The target is a helicase C-terminal domain-containing protein from Bacillaceae, possibly just one domain of it. The site combines its methionine-rich N-terminal strand with neighboring strand, loop and helix residues.

Target sequence: MMIPMMVPKTKEYIKFRKTGIVTIEGCELVGDTSLTKRLYSRMLCGHYNRDKLQTFGDLASSTKDRLIVFYNFNEELNSLKQITAELERPISEVNGHVKDLFAYENDSDSITFIQYQAGAMGLNLQKANKVVFFTLTDKSELYEQAKKRIHRIGQNRTCFYYLMMCCDSVEEAILQTLNQRKDFTDELFDECKV

Starting minibinder, 88 residues: DDLEEEFLRLVARWLKLAIEQLPEMSEEVFREAVEQAFQIMIKWAERHGIDSRDWEKEMRKYLDKLLSKHKRFGPRRDDDDDDSDEDE

This is the structural model for those sequences.
């Protein structure tokens, strides 16, 4: 079951889309290419969106069930781990640097952070029936693989997919593209008016 | 006020998507998912100074109306055709 968790985009997102430059949390983000514009627009919908981070905290505290959380950027992982530490939940993580499934395997209330690229490793995460997409990948194959981590032979429970998104933002355009089983490209981003 | 309008639009989009999934799950699972989503949305509204009580009451009433008319959850069976609404 796909459950959208919508939050408003920030004033910093709106400024960046209009001007190509914004300062947030002491960082200056300069979108001088299609790639940097796309990258920073996605980051402004992620860890730079406090409402999204707080909504993740509310989602995580609403259940004692295992959660699988997909993310893209290292900054997202850092912010998500800070929130999870406040909830006193045991943590696992899987990315290009770490493969730690100890809490996932041993604790029924664990939260496991998986970078989308690591999701291509064919992990079997059937102990969980709840997935959170904190941000979306721009790669259709990675998105489809992420959905399959908990929905495999042997899963008897309904699978819940919490899709966290900024309303009227690049994240909606990414989702539309992924639903067509296409990758979100610089060309599609340049045509995106949000 | 613009934020409250955007919030109501978000809730409406969620309900539309949830209703489309009614045939594929049990009523218990659906009600749990809806309740969890509403509690998260209430917390978000309260953080932004939006009084969530009026919209929540309306949306719960709308949901109850839909569920009272929807006599089945889960996948359709071979001879299931929804003609129970036609007998009324």

All structures and binding verdicts here come from calculation, not from experiment. Each design makes swaps in the binder and is compared with the working design, the best so far.

## Design 1

What comes of aspartate in place of Glu6, leucine in place of Arg9 and alanine in place of Leu10, all in helix 1?

Prediction: The design ranks about the same, so the starting binder stays. Position 9 loses its salt bridge to target Asp168, position 10 trades target Cys167 for Met6, and Asp6 settles against target Pro8. Gains and losses may cancel.

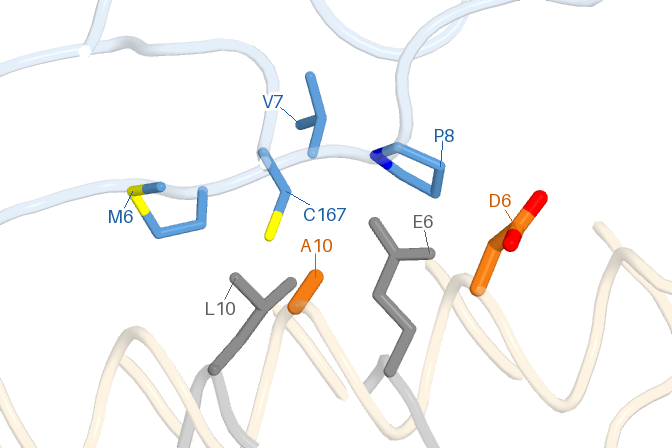
Alanine in place of Leu10 and aspartate in place of Glu6, with old side chains gray, new ones orange, and target Met6, Pro8 and Cys167 blue. Here and below, any dashes link polar atoms that lie close in one sampled model; the text follows the consensus of the predictions, so the two can differ.

## Design 2

How does tyrosine in place of Glu32, in helix 2, fare?

Prediction: It is level by the score and is dropped. Glu32 has no lasting partner, whereas the tyrosine ring meets target Phe160. Elsewhere, binder Glu6 gains target Pro8, while binder Ala33 loses target Met1.

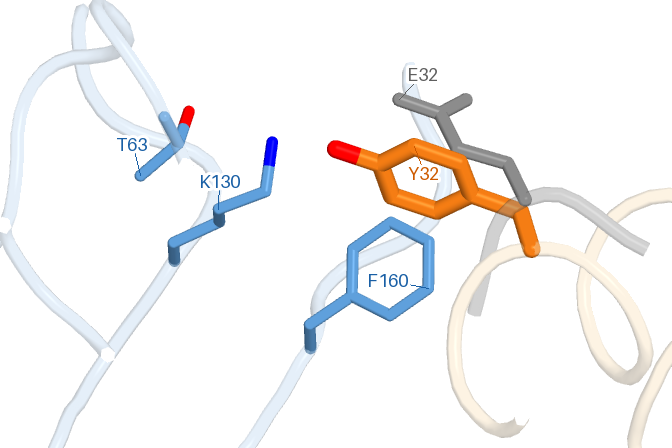
Tyrosine in place of Glu32, with target Thr63, Lys130 and Phe160.

## Design 3

What does glutamine in place of Ala37, in helix 2, do?

Prediction: It is predicted to strengthen binding greatly, giving a new working design. Alanine only grazes target Ile3, but glutamine lies against target Met6 and hydrogen-bonds to its backbone. A long side chain ending in an amide plausibly suits the strand's exposed backbone.

The pose also shifts, which may contribute. Binder Gln36, Ile40 and Lys43 gain contact with target Met5, contact with Thr55 and a salt bridge to Asp58, respectively, while contacts with target Thr158, Met1 and Ser62 are lost.

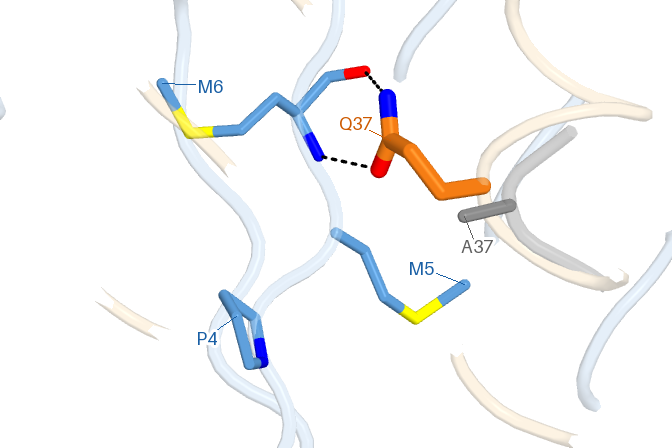
Glutamine in place of Ala37, with target Pro4, Met5 and Met6 and the old binder laid onto the new pose.

## Design 4

What follows from asparagine in place of Glu24, in the loop, and glycine in place of Ala33, in helix 2?

Prediction: The pair ranks far worse and is discarded. Before and after, these positions only brush target Met1 and Ile3, respectively, but binder Gln21 loses its hydrogen bond to the target's Met2 backbone. Glycine may destabilize the helix, though neither swap is tested alone.

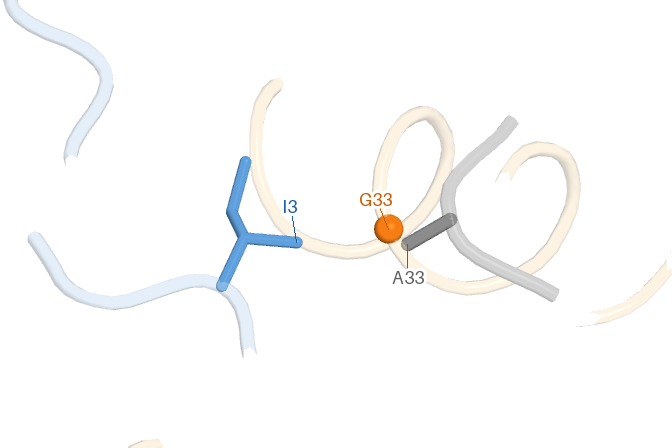
Glycine in place of Ala33, with target Ile3.

## Design 5

How do glutamine in place of Trp14 and leucine in place of Gln21, in helix 1, fare with leucine in place of Trp44, in helix 2?

Prediction: The trio is favored by the calculation and carried forward. Gln14 keeps tryptophan's contact with target Pro4 and Met6, while its backbone hydrogen bond goes to Met6 instead of Pro4. Leu21 stays against target Met2 without the former hydrogen bond, and position 44 moves from target Pro8 to Val7 and Asp51.

Binder Gln36 gains hydrogen bonds to target Ser62 and Tyr162, although salt bridges to target Asp168 disappear. Less bulk may let the helices sit better, but no single swap can be credited.

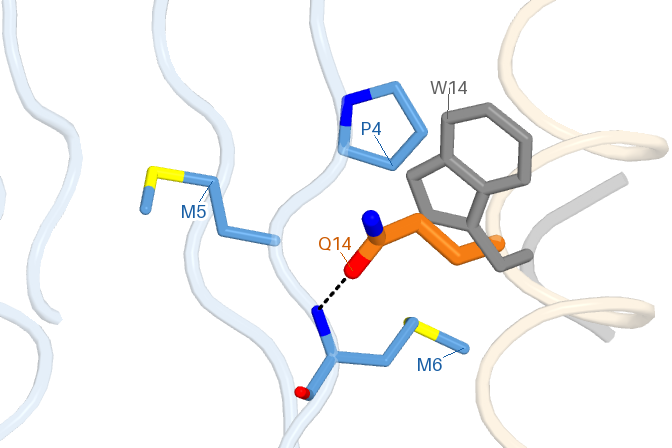
Glutamine in place of Trp14, with target Pro4, Met5 and Met6.

## Design 6

What about threonine in place of Ala18, in helix 1, and asparagine in place of Leu22, in the loop?

Prediction: This is superior by the score and becomes the working design. Thr18, like alanine, rests on target Pro4. Asn22 retains target Met1 and Met2 and adds a hydrogen bond to the Met2 backbone, which leucine's side chain cannot make. Binder Arg13 regains its salt bridge to target Asp168, and packing on target Pro4 and Tyr162 grows. Either swap could be responsible.

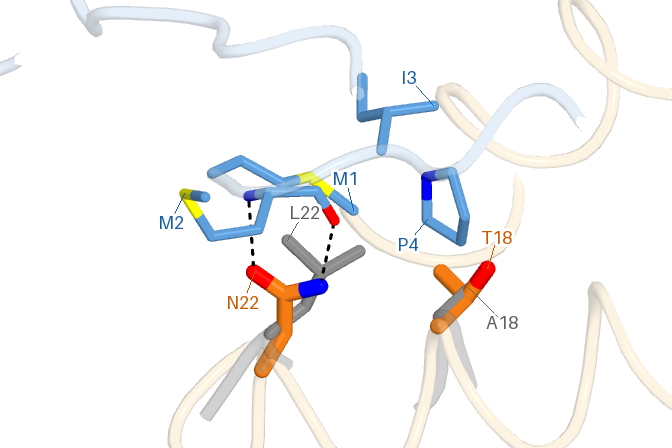
Asparagine in place of Leu22 and threonine in place of Ala18, with target Met1 through Pro4.

## Design 7

How does methionine in place of Leu21 compare?

Prediction: It ranks about equally, so leucine stays. Methionine keeps target Met2 and exchanges Pro4 for Leu163 and Leu175, while binder Arg13 loses target Asp168. Either nonpolar side chain seems to suit this patch.

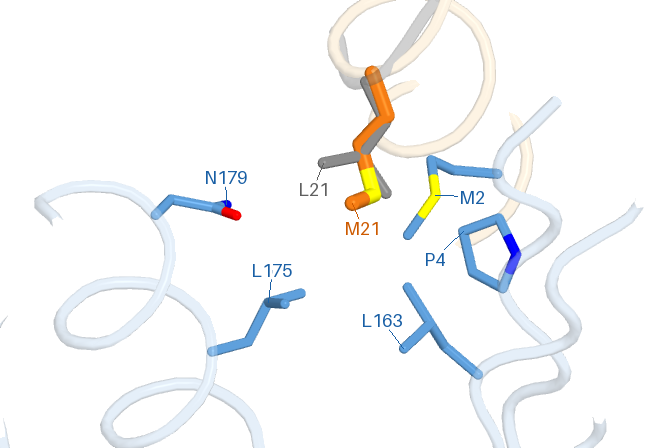
Methionine in place of Leu21, with target Met2, Pro4, Leu163 and Leu175.

## Design 8

What happens with lysine in place of both Leu21 and Gln36?

Prediction: The pair is computed to be neutral and is not kept. Lys21 holds target Met2 but loses Pro4. Lys36 hydrogen-bonds to target Ser62 and still touches Tyr162, without glutamine's bond to it. Binder Arg13 again loses target Asp168. Lysine's hydrocarbon stem may preserve enough packing.

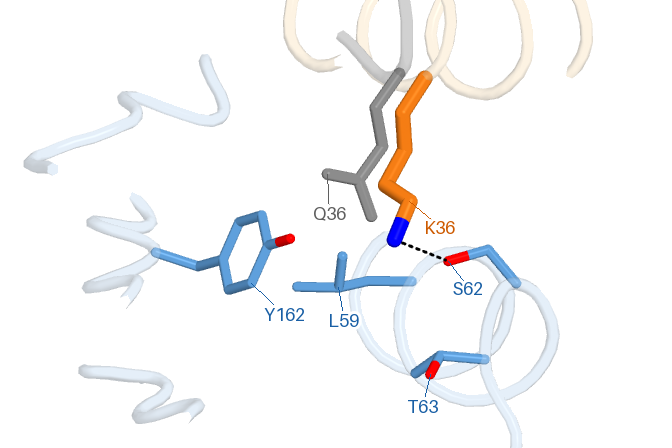
Lysine in place of Gln36, with target Leu59, Ser62 and Tyr162.

## Design 9

Where does lysine in place of Gln14 rank?

Prediction: It ties by the score, and glutamine stays. Lysine hydrogen-bonds to the target backbone at Pro4 instead of Met6 and gives up packing on both. New binder contacts with target Pro8, Glu172 and Met5 may offset this and the losses at Asp168 and Tyr162.

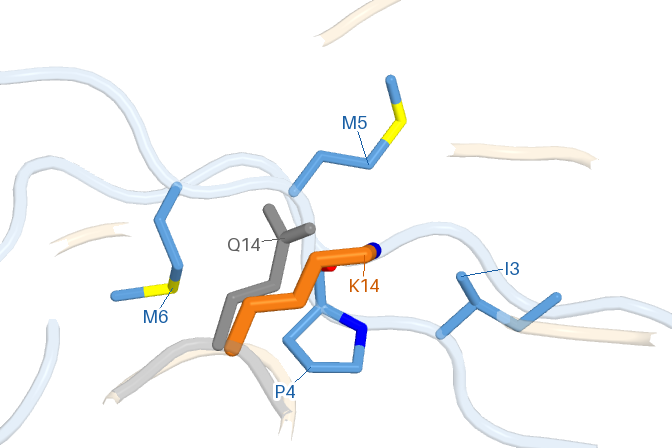
Lysine in place of Gln14, with target Ile3 through Met6.

## Design 10

What is the effect of methionine in place of Leu10?

Prediction: The swap is computed to be favorable and joins the working design. Methionine keeps leucine's contacts with target Met6, Val7 and Cys167 and also reaches Pro8, as binder Leu44 now does. Its longer, unbranched chain probably fits this nonpolar surface more fully.

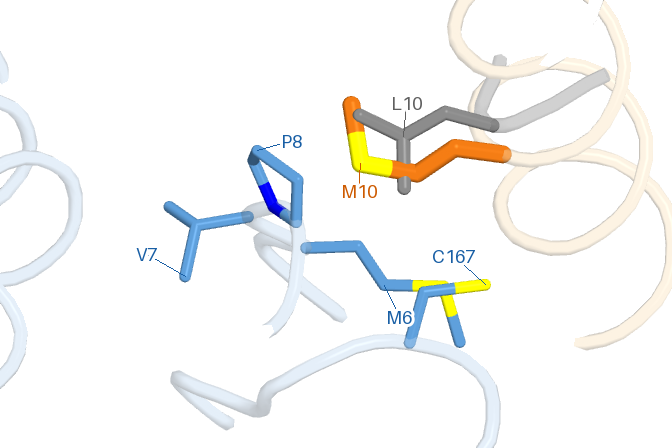
Methionine in place of Leu10, with target Met6, Val7, Pro8 and Cys167.

## Design 11

How does leucine in place of Ala33 do?

Prediction: Predicted binding is essentially unchanged, so alanine remains. Leucine adds target Phe160 to the existing Met1 and Ile3 contacts, but binder Gln36 loses its hydrogen bond to target Ser62, perhaps an even trade.

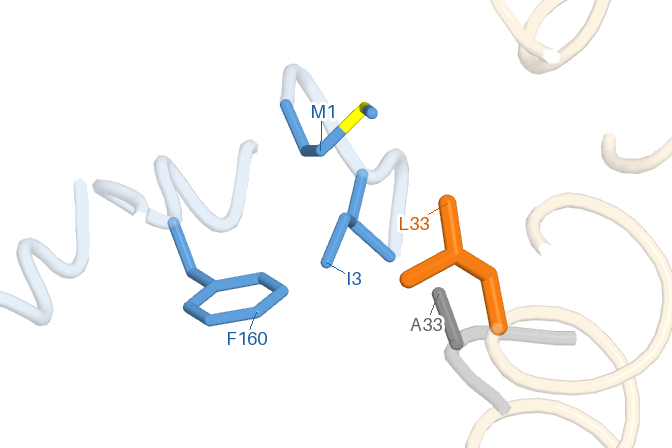
Leucine in place of Ala33, with target Met1, Ile3 and Phe160.

## Design 12

What comes of methionine in place of His48, in helix 2?

Prediction: The calculation has no clear preference, and histidine stays. Methionine abandons the packing and hydrogen bond with target Asp51 for nonpolar contact with Pro8, which binder Leu44 in turn loses.

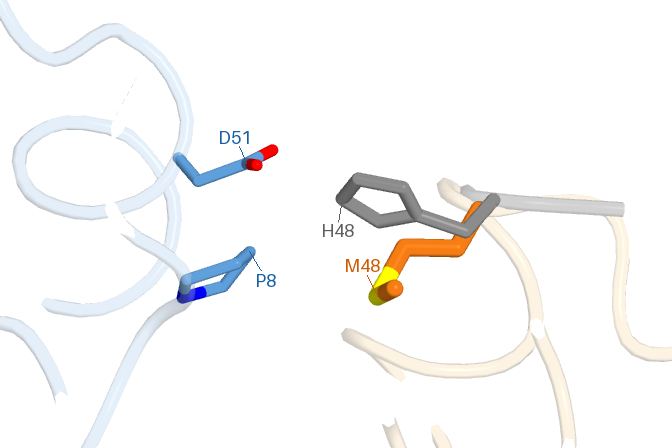
Methionine in place of His48, with target Pro8 and Asp51.

## Design 13

What happens with phenylalanine in place of both Met10 and Ala33, plus asparagine in place of Arg47, in helix 2?

Prediction: The design is far inferior by the score and is dropped. Phe10 loses target Met6 and Val7, while Phe33 adds target Phe160. The short, neutral Asn47 keeps a hydrogen bond to target Gln54 but loses arginine's bond to Thr55 and salt bridge to Asp58. Binder Lys43 picks up Asp58, yet binder Gln36 and Leu44 lose target Tyr162 and Pro8, respectively. Rigid rings, the missing arginine or both may explain the fall.

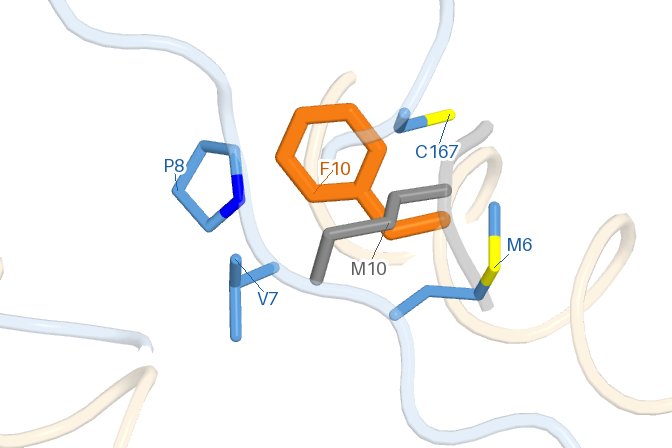
Phenylalanine in place of Met10, with target Met6, Val7, Pro8 and Cys167.

## Design 14

How does phenylalanine in place of Leu44 compare?

Prediction: It ranks alongside the working design, which stands. The ring keeps target Pro8 and Asp51 but loses Val7, and binder His48 no longer nestles against Asp51. The contacts do not explain why this costs so little.

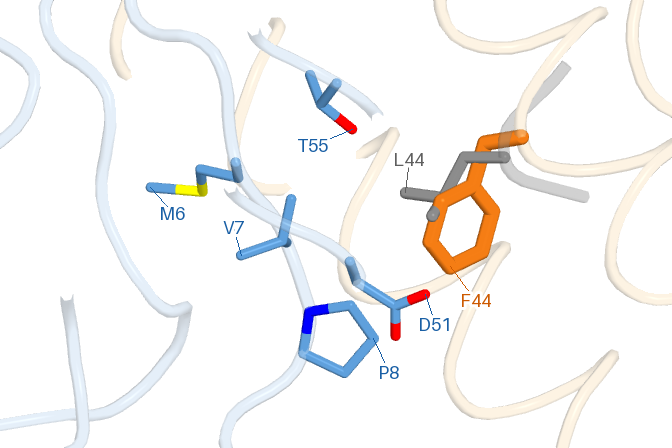
Phenylalanine in place of Leu44, with target Val7, Pro8 and Asp51.

## Design 15

What does tryptophan in place of Asn22 do?

Prediction: It is predicted to weaken binding, so asparagine stays. Tryptophan merely skims target Met1, giving up close contact with Met1 and Met2 and the hydrogen bond to the Met2 backbone. The bulky ring apparently cannot sit where the small amide does.

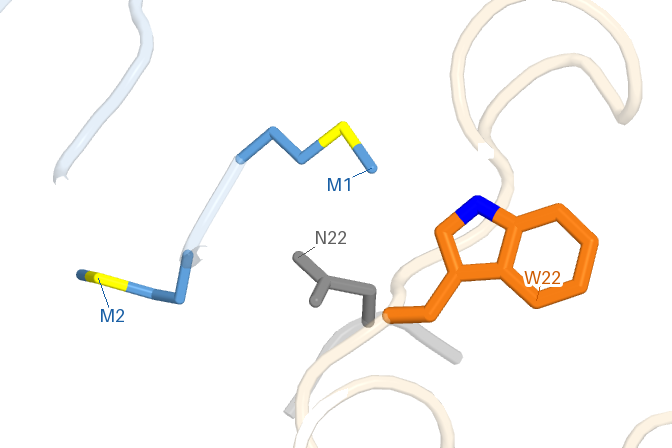
Tryptophan in place of Asn22, with target Met1 and Met2.

## What the target wants

Design 10, which includes the swaps from designs 3, 5 and 6, is the overall best. It ranks far better than the start, and its interface is predicted with confidence.

Final sequence: DDLEEEFLRMVARQLKLTIELNPEMSEEVFREAVEQQFQIMIKLAERHGIDSRDWEKEMRKYLDKLLSKHKRFGPRRDDDDDDSDEDE

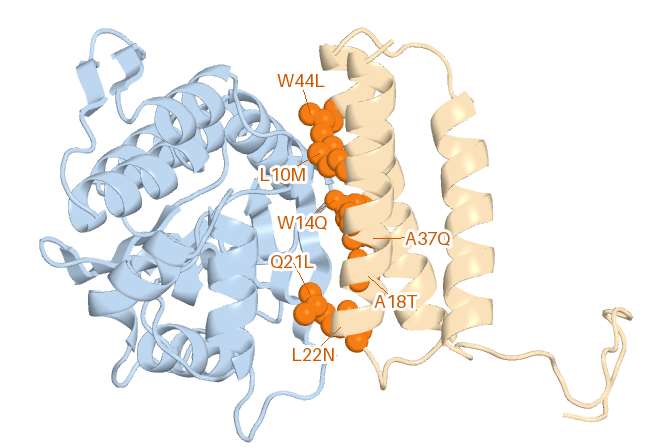
The final complex, with the target pale blue, the binder pale orange and side chains that differ from the start as orange spheres.

The predictions favor amide side chains that hydrogen-bond to the backbone of the target's N-terminal strand. In the final model, binder Gln14, Asn22 and Gln37 reach target Met6, Met2 and Pro4, respectively, Gln37 having changed partner. The evidence is clearest at positions 37 and 22, while lysine also serves at 14.

Around these bonds, the models favor nonpolar packing: flexible methionine at binder position 10, Leu17, Thr18 and Leu21 over target Pro4, binder Ile40 against target Met5 and Leu59, and leucine or phenylalanine at binder position 44. The binder's polar Gln36, Arg47 and His48 engage target Ser62, Asp58 and Asp51, respectively, and binder Arg13 pairs with target Glu172.

The calculations disfavor tryptophan at binder position 22, Gly33 combined with Asn24, and Phe10 combined with Phe33 and Asn47. Extra contact with target Phe160 brings no predicted gain.